The target was a DNA methylase from Pseudomonadota, or possibly one domain of it. The site combined loops, strands and short stretches of helix, with hydrophobic, acidic and basic side chains all on offer.

Target sequence: MLNEIVAHNDLKIRVHEGFFTAFEGNELLSKFIEALPWESMKIKMFGREVVIPRLQCWVGDDGCDYSYSGNKLNRQPWTSELLMIKEKIRCQANLEFNSVLVNYYRDGQDSMGWHADDEQELGKNPTIAALSFGGERDLVFKNILSKETLAIPQLHGALIIIDGQTQKYWQHSIKKTKKFISPRINLTFRNIMFLN

Starting nanobody: EVQLVESGGGVVQPGGSLRLSCAASGFDFSPSQMYWYRQAAGIERELIASISRTGDTLYVDSVKGRFTISRDNSENTMYLQMNSLRAEDTGLYYCASERPGYFDDDDDDFDYWGQGTLVTVSS

A model of the two together, with the target as the first chain:
């Protein structure tokens, strides 16, 4: 059930709180932490190898490639849990996706800097679905022109749909914090377009 | 060391044109969101245009249709073509870049800035 629509200066966000119950979310969180083949991604910046501040697991249909700063993640096959979630999103939100990037934020020091989901393989103005389990973190949006910020809490078991021209006009981040934050997993569903 | 160096400023009559360049070094230019700001005397810097890593452009209303931002990733250079210049376009023009979005450090709300190039539009 859609709980809230945020439409503001070309930001278009739909929030579905309770997309999974707290109990369902706890079961999924535990299973994902234990079972997913997490990768600790390293990138080269200015001749140095640095570790990005989170763990990742890339899952997708055959032919779905993902690159991050020139580094390719190993594509994993769909698991039964991820397929169930994909089908729930299709049935309840009428959205189909062919891939999911799973991000594991172990504590408040894990983070994601300002970016937009604007990779070429996503096409123009992609729709993104983000489903969160575990510790609450804000998804902070910043307008590229005005620098206005808005924070959307990513609650346990909540689905957030980022739509419209959001990726053109806004960047988003997850800020690190010194507060105690329990482990969090975020599933970011995307539709990968094959390159021509 | 990160450097952003603007050039191409000068004196021009109203209605004239200038092309500014921003040469970048010391960071990953190709994946960076790049910006042009301007500052008139006694006023805060204002953002006027932005260009994404893939070439998508955004403009504030006051320059839309007159200014064109572009980039050449092979030369690590961003440009601002300014046409139909007006007196209110007079100011110091800066290029800027944000850090790549891999990290978010507590100590750094971190933009890279050039030193600026002066544009004077006068009759």
């Amino acid at each position: 059930m859609l709980n809230e629509i945020v439409a503001h200066n070309d930001l278009k966000i739909r929030v579905h709180e309770g997309f999974f119950t707290a109990f369902e979310g706890n079961e999924l969180l535990s299973k994902f932490i234990e079972a997913l083949p997490w990768e600790s991604m390293k990138i080269k910046m200015f001749g140095r190898e640095v570790v990005i501040p989170r763990l990742q697991c890339w899952v997708g249909d055959d032919g779905c490639d993902y690159s991050y700063s020139g580094n390719k993640l190993n594509r994993q096959p769909w698991t039964s849990e991820l397929l169930m979630i994909k089908e729930k999103i299709r049935c309840q939100a009428n959205l189909e996706f062919n891939s999911v990037l799973v991000n594991y934020y172990r504590d408040g020091q894990d983070s994601m800097g300002w970016h937009a989901d604007d990779e070429q393989e996503l096409g123009k103005n992609p729709t993104i679905a983000a489903l969160s389990f575990g510790g609450e973190r804000d998804l902070v949006f910043k307008n590229i022109l005005s620098k206005e910020t808005l924070a959307i809490p990513q609650l346990h078991g909540a689905l957030i749909i980022i739509d419209g021209q959001t990726q053109k006009y806004w960047q988003h981040s997850i800020k690190k914090t010194k507060k105690f934050i329990s482990p969090r997993i975020n599933l970011t569903f995307r539709n990968i377009m094959f390159l021509n | 060391e990160v450097q952003l160096v603007e050039s191409g400023g000068g004196v021009v009559q109203p209605g004239g044109s200038l092309r500014l360049s921003c040469a970048a070094s010391g960071f990953d230019f190709s994946p960076s969101q790049m910006y042009w700001y301007r500052q008139a005397a006694g006023i805060e810097r204002e953002l006027i245009a932005s260009i994404s890593r893939t070439g998508d452009t955004l403009y504030v209303d006051s320059v839309k249709g007159r200014f064109t931002i572009s980039r050449d990733n092979s030369e690590n250079t961003m440009y601002l073509q300014m046409n139909s210049l007006r007196a209110e376009d007079t100011g110091l023009y800066y290029c800027a870049s944000e850090r790549p979005g891999y990290f978010d450090d507590d100590d750094d709300d971190f933009d890279y800035w050039g030193q600026g190039t002066l544009v004077t539009v006068s009759s």

Residues are numbered sequentially along each chain, without an antibody numbering scheme. At the outset, the binder's CDR1 touched target F46, CDR2 reached the acidic pair D118 and E119, and CDR3 lay near M45, Y68 and G113. All structures and outcomes described here came from computation, and none was checked by experiment.

## Trial 1: R53K and D106T

Binder R53, in CDR2, formed salt bridges with target D118 and E119, while D106, in CDR3, only grazed target K176. With R53K and D106T, predicted affinity increased, and this variant became the working design.

K53 kept the salt bridges and also lay against both acids. T106 brushed target S111 and G113, and binder R99 reached target M45. Lysine may have fitted the acidic patch well, but neither substitution was tested alone.

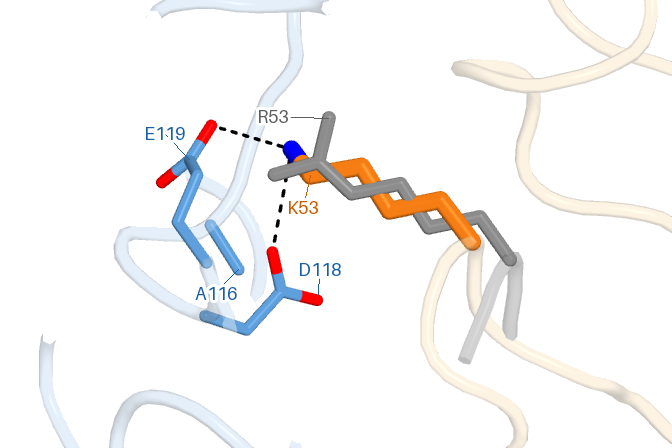
R53K beside target A116, D118 and E119, with the old side chain in gray, the new one in orange and target residues in blue. Throughout, dashed lines are the polar contacts of just the one model drawn; the text goes by what most predictions agree on, which may be fewer bonds.

## Trial 2: S52M and F103L

S52M replaced a CDR2 serine that lightly touched target D118, and F103L replaced a CDR3 ring resting on target I43. The pair came out far behind in the prediction and was dropped.

No reliable pose emerged, so contacts could not explain the result. Leucine may have been too small to stand in for the ring, though methionine could also have been responsible.

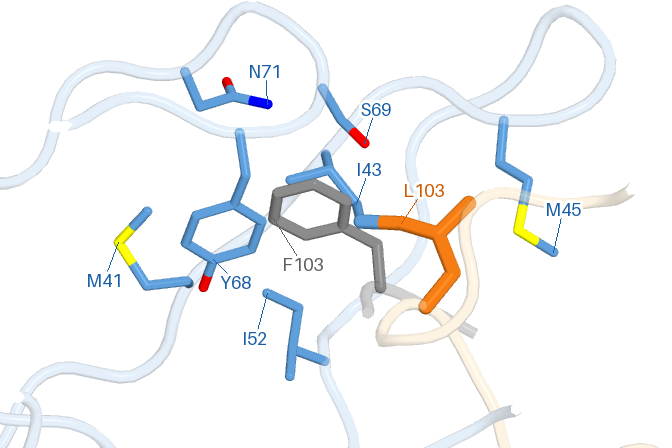
F103L among target I43, M45, I52 and Y68.

## Trial 3: D56T and R99D

Binder D56, in CDR2, skimmed target K124, and R99, in CDR3, leaned on target M45. D56T with R99D left predicted affinity essentially unchanged, and neither was kept.

T56 met target K168, whereas D99 had no persistent partner. The gain and loss may have cancelled.

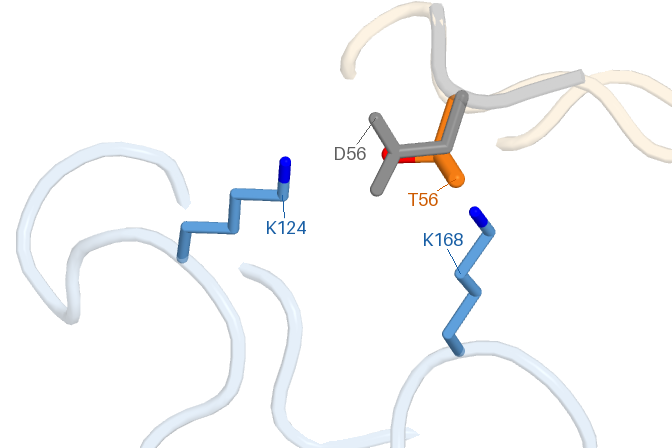
D56T near target K124 and K168.

## Trial 4: S52K and F103W

S52K and F103W again altered the binder serine near target D118 and the ring on target I43. The variant came out about level in the prediction, so the working design stood.

K52 formed a salt bridge with target D118, touched K168 and hydrogen-bonded to the Q167 backbone. W103 spread across target I43, M45 and V50. Larger residues apparently fitted, but the cost of burying or ordering them may have offset their contacts.

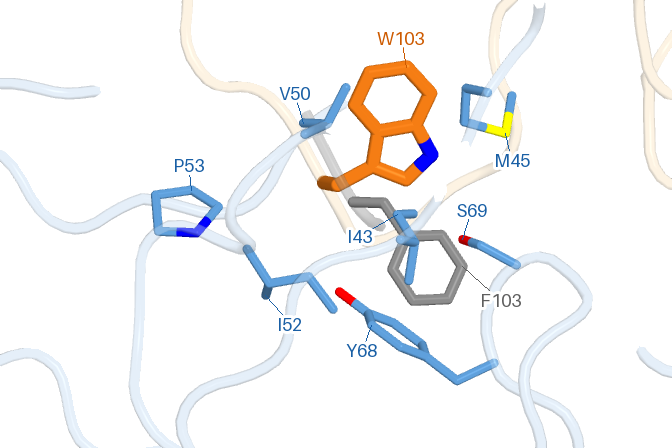
F103W with target I43, M45, V50 and their neighbours.

## Trial 5: S50G and D104P

Binder S50, in CDR2, made marginal contact with target I144, as did D104, in CDR3, with target P53 and G113. Predicted affinity decreased sharply with S50G and D104P, and both were discarded.

The complex could not be placed with confidence. Glycine loosens a backbone, while proline restricts it and removes an amide hydrogen, so either might have disturbed the binding loops.

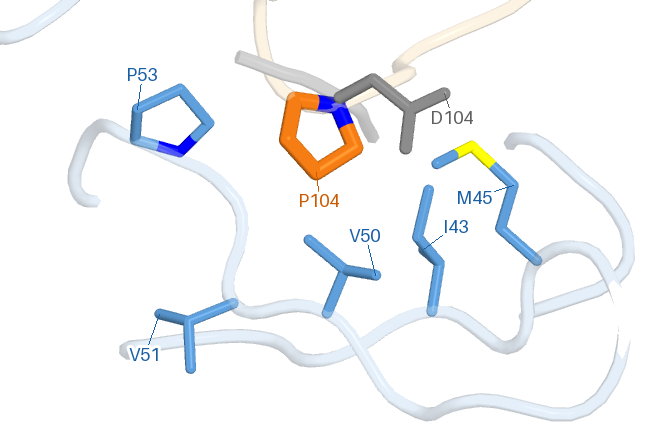
D104P near target M45, V50 and P53.

## Trial 6: P100N and T106D

In CDR3, P100N replaced a proline with no lasting target contact, and T106D restored aspartate where threonine had brushed target S111 and G113. Together they were expected to help, and both entered the working design.

N100 hydrogen-bonded to target S69, while D106 lay against target K175 and bonded to the K176 backbone. The unchanged binder Y102 gained a hydrogen bond to target Q56 and contact with L101 and M112. Removing proline may have let the loop settle differently, with aspartate suiting the nearby lysines.

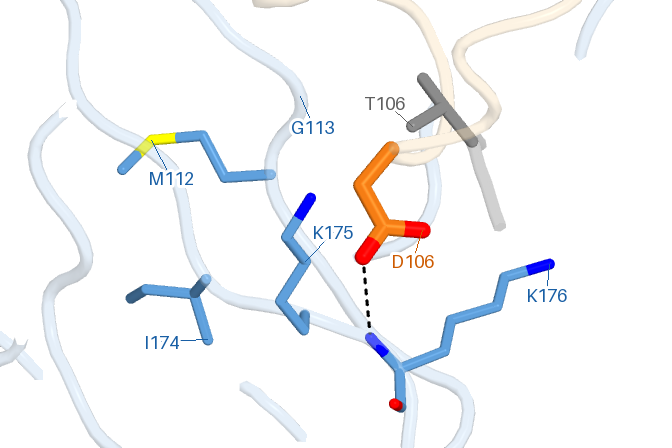
T106D beside target G113, K175 and K176.

## Trial 7: K53R and G101P

Binder K53 paired with target D118 and E119, and G101, in CDR3, made backbone hydrogen bonds with target G113 and W114. K53R with G101P made no appreciable difference to predicted affinity and was not adopted.

R53 retained the salt bridges, but P101 bonded only to G113. The pose shifted, and binder Y102 left target Q56, L101 and M112. New CDR3 contacts with target I43 and M45 possibly compensated.

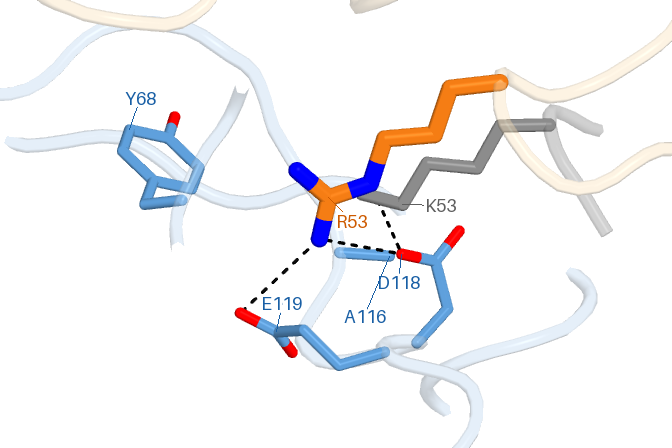
K53R near target A116, D118 and E119.

## Trial 8: G101E and D108S

G101E changed the binder glycine bonded to target G113 and W114, while D108S changed a CDR3 residue with no regular partner. This variant came out behind in the prediction and was set aside.

E101 kept the G113 bond and touched target H115, but sat close to target E119. S108 remained unengaged, and binder Y102 lost target Q56, L101 and M112. Repulsion between the glutamates was a plausible contributor.

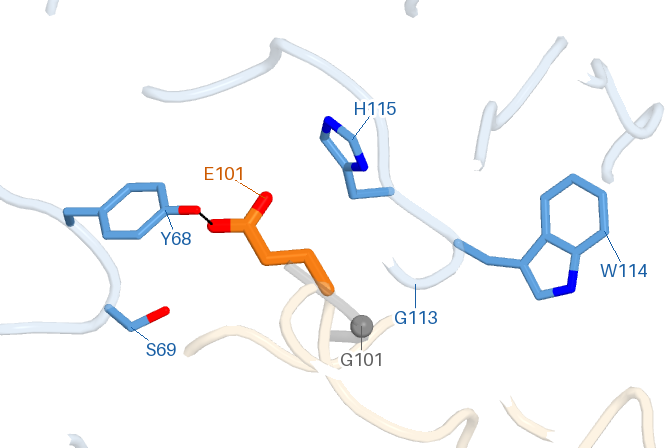
G101E alongside target G113, W114 and H115.

## Trial 9: K53A and N100D

Binder K53 held target D118 and E119, and N100 hydrogen-bonded to target S69. K53A and N100D were expected to hurt severely, leaving the working design as it was.

A53 lost contact with the target, whereas D100 kept the S69 bond and added target I43. The pose shifted, and the salt bridge from binder E98 to target K142 disappeared. Losing the positive charge at 53 was the likelier cause, although the added acid may have contributed.

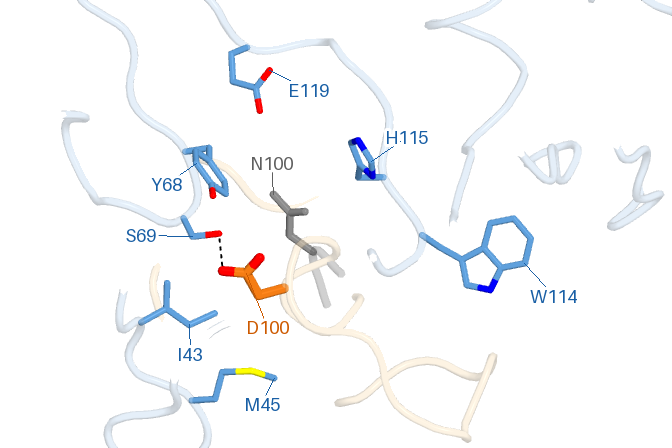
N100D among target I43, S69 and E119.

## Trial 10: S52W and D106Q

S52W enlarged the binder serine at the edge of target D118, and D106Q neutralized the aspartate beside target K175 and K176. A large decrease in predicted affinity followed, and the pair was rejected.

There was no dependable pose to interpret. Tryptophan may have crowded a space that accepted flexible lysine, or glutamine may have suited the basic patch less well.

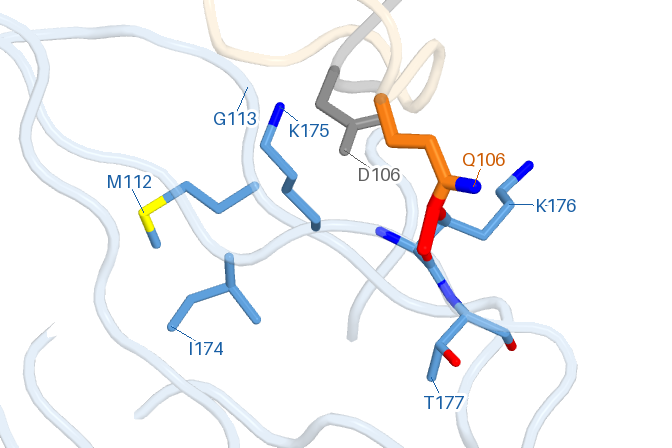
D106Q near target I174, K175 and K176.

## Trial 11: Y59A and Y102W

Binder Y59, in CDR2, scarcely reached target L145. Y102 nestled among target Y68, L101, M112 and H115, with hydrogen bonds to Q56 and, through its backbone, R54. Y59A with Y102W came out behind in the prediction and was not retained.

A59 remained peripheral. W102 kept only the R54 bond and Y68 contact, suggesting that its larger ring fitted this pocket poorly.

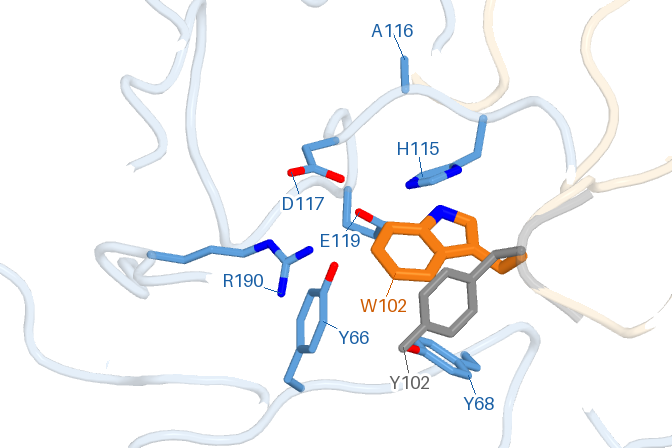
Y102W with target Y66, Y68, H115 and E119.

## Trial 12: Q33N and D106Y

Binder Q33, in CDR1, lightly touched target I144 and Q171, while D106 engaged target K175 and K176. Predicted affinity decreased with Q33N and D106Y, so neither was carried forward.

N33 only grazed target D118 and Q171, and Y106 exchanged the lysines for faint contact with target W114. Losing the hold on the basic patch probably contributed.

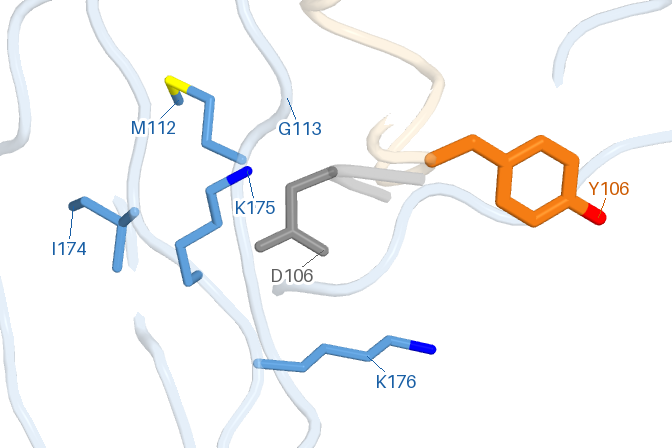
D106Y near target M112, K175 and K176.

## Trial 13: F103E and D106S

By now binder F103 rested among target I43, I52, Y68 and S69, and D106 still met target K175 and K176. The combination of F103E and D106S was expected to hurt and was dropped.

E103 lay against target M45, V50 and P53, S106 had no stable partner, and binder Y102 lost much of its pocket. A charge on a hydrophobic surface was probably unfavorable, but its effect could not be separated from that of D106S.

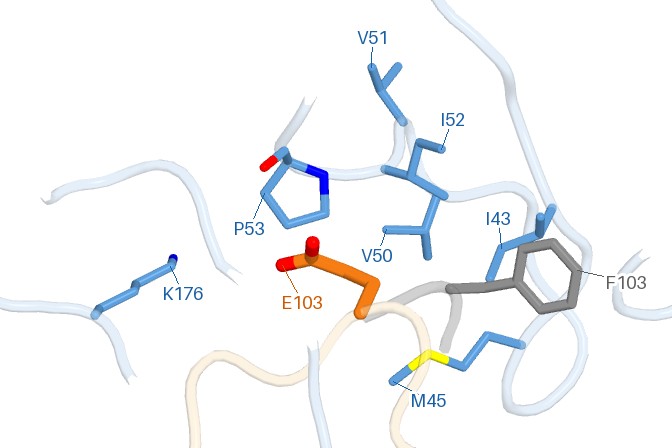
F103E among target I43, M45, V50 and P53.

## Trial 14: Y102F and D104Y

Y102F removed the hydroxyl from the binder's pocket tyrosine, which hydrogen-bonded to target Q56. D104Y replaced an aspartate whose backbone bonded to target G113. The pair came out ahead in the prediction and joined the working design.

F102 lost the Q56 bond but kept target R54, Y68, L101, M112 and H115. Y104 preserved the backbone bond and covered target M45 and V50, while binder E98 gained a hydrogen bond to target Q171. The hydroxyl seemed dispensable and the added hydrophobic contact useful, although neither substitution was isolated.

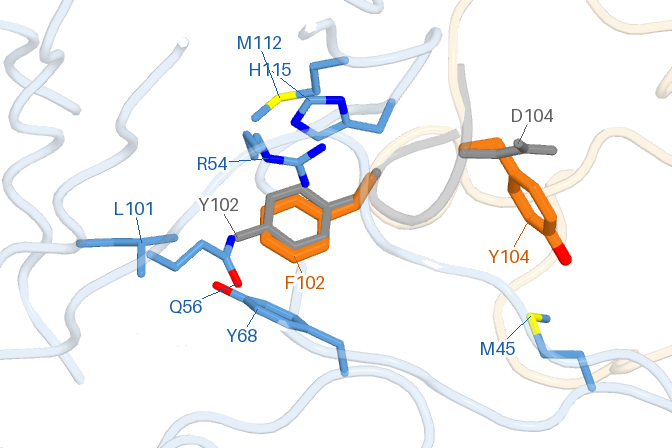
Y102F and D104Y with target M45, Q56, Y68, L101, M112 and H115.

## Trial 15: S30R and Q33R

In CDR1, S30 had no consistent target contact, and Q33 skimmed target I144 and Q171. Predicted affinity held about steady with S30R and Q33R, and the working design was unchanged.

R30 stayed free, while R33 formed a salt bridge with target D118 and leaned on I144. Binder E98 and D106, however, lost their links to target K142 and K176, respectively, perhaps offsetting the gain.

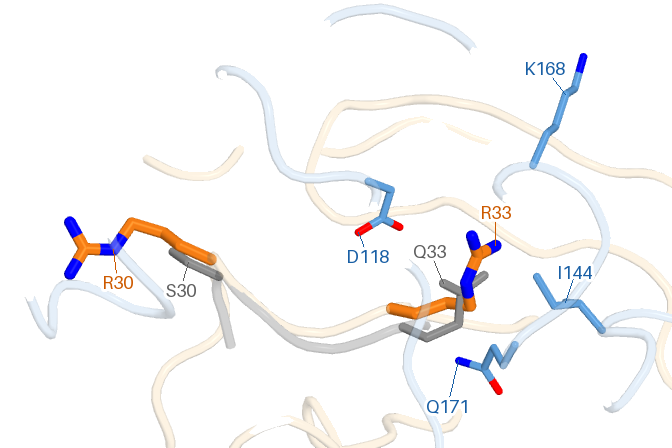
Q33R and S30R with target D118, I144, K168 and Q171.

## Trial 16: D28E and S32Y

Also in CDR1, D28 brushed target F46 and S69, and S32 lacked a lasting partner. With D28E and S32Y, predicted affinity decreased, and both were discarded.

Y32 reached target F46, but E28 was unengaged. Binder Y104 lost its backbone bond to target G113, and D105 no longer rested against target K176. The new CDR1 contact may have come at the expense of CDR3's fit.

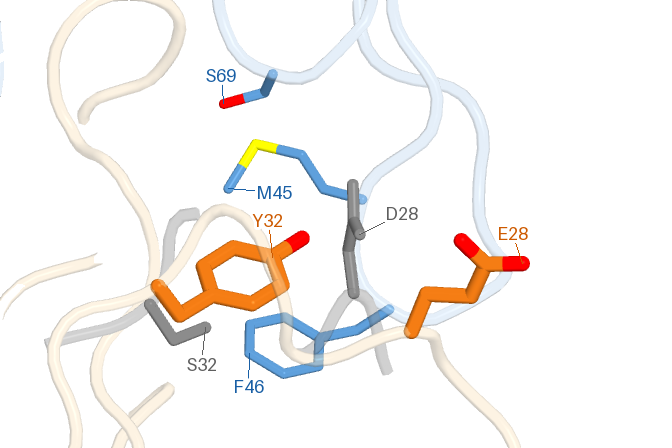
S32Y and D28E near target M45, F46 and S69.

## The resulting design

The best design was that of trial 14, which differed from the start by R53K, P100N, Y102F and D104Y. It came out far ahead of the starting nanobody in the prediction, with a confidently modelled interface.

Final sequence: EVQLVESGGGVVQPGGSLRLSCAASGFDFSPSQMYWYRQAAGIERELIASISKTGDTLYVDSVKGRFTISRDNSENTMYLQMNSLRAEDTGLYYCASERNGFFYDDDDDFDYWGQGTLVTVSS

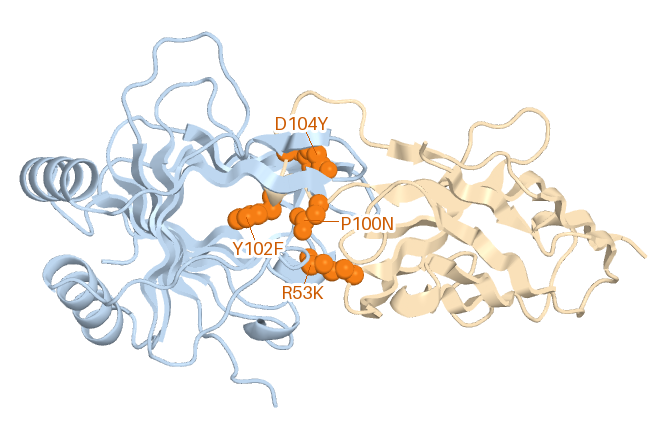
The final complex, with the target in pale blue, the binder in pale orange and side chains that differ from the start as orange spheres.

The predictions favored an interface carried largely by CDR3. Asparagine at binder position 100 and glycine at 101 preceded an aromatic run: phenylalanine at 102 for the pocket of target Y68, L101, M112 and H115, a ring at 103 for target I43 and I52, and tyrosine at 104 for target M45 and V50.

Around this core, they favored complementary charges, with lysine or arginine at 53 facing target D118 and E119, and aspartate at 106 beside target K175 and K176, at least once P100 had been replaced. Binder F27, L47 and L58 supplied hydrophobic contacts, and E98, D105 and D107 supplied salt bridges, though these were never varied.

Because substitutions came in pairs, the cautions remained inferences. The predictions argued against removing the charge at 53, placing an acid at 101 or 103, enlarging the ring at 102, or combining glycine at 50 with proline at 104. Extra contacts from CDR1 or CDR2 alone were no assurance of higher predicted affinity.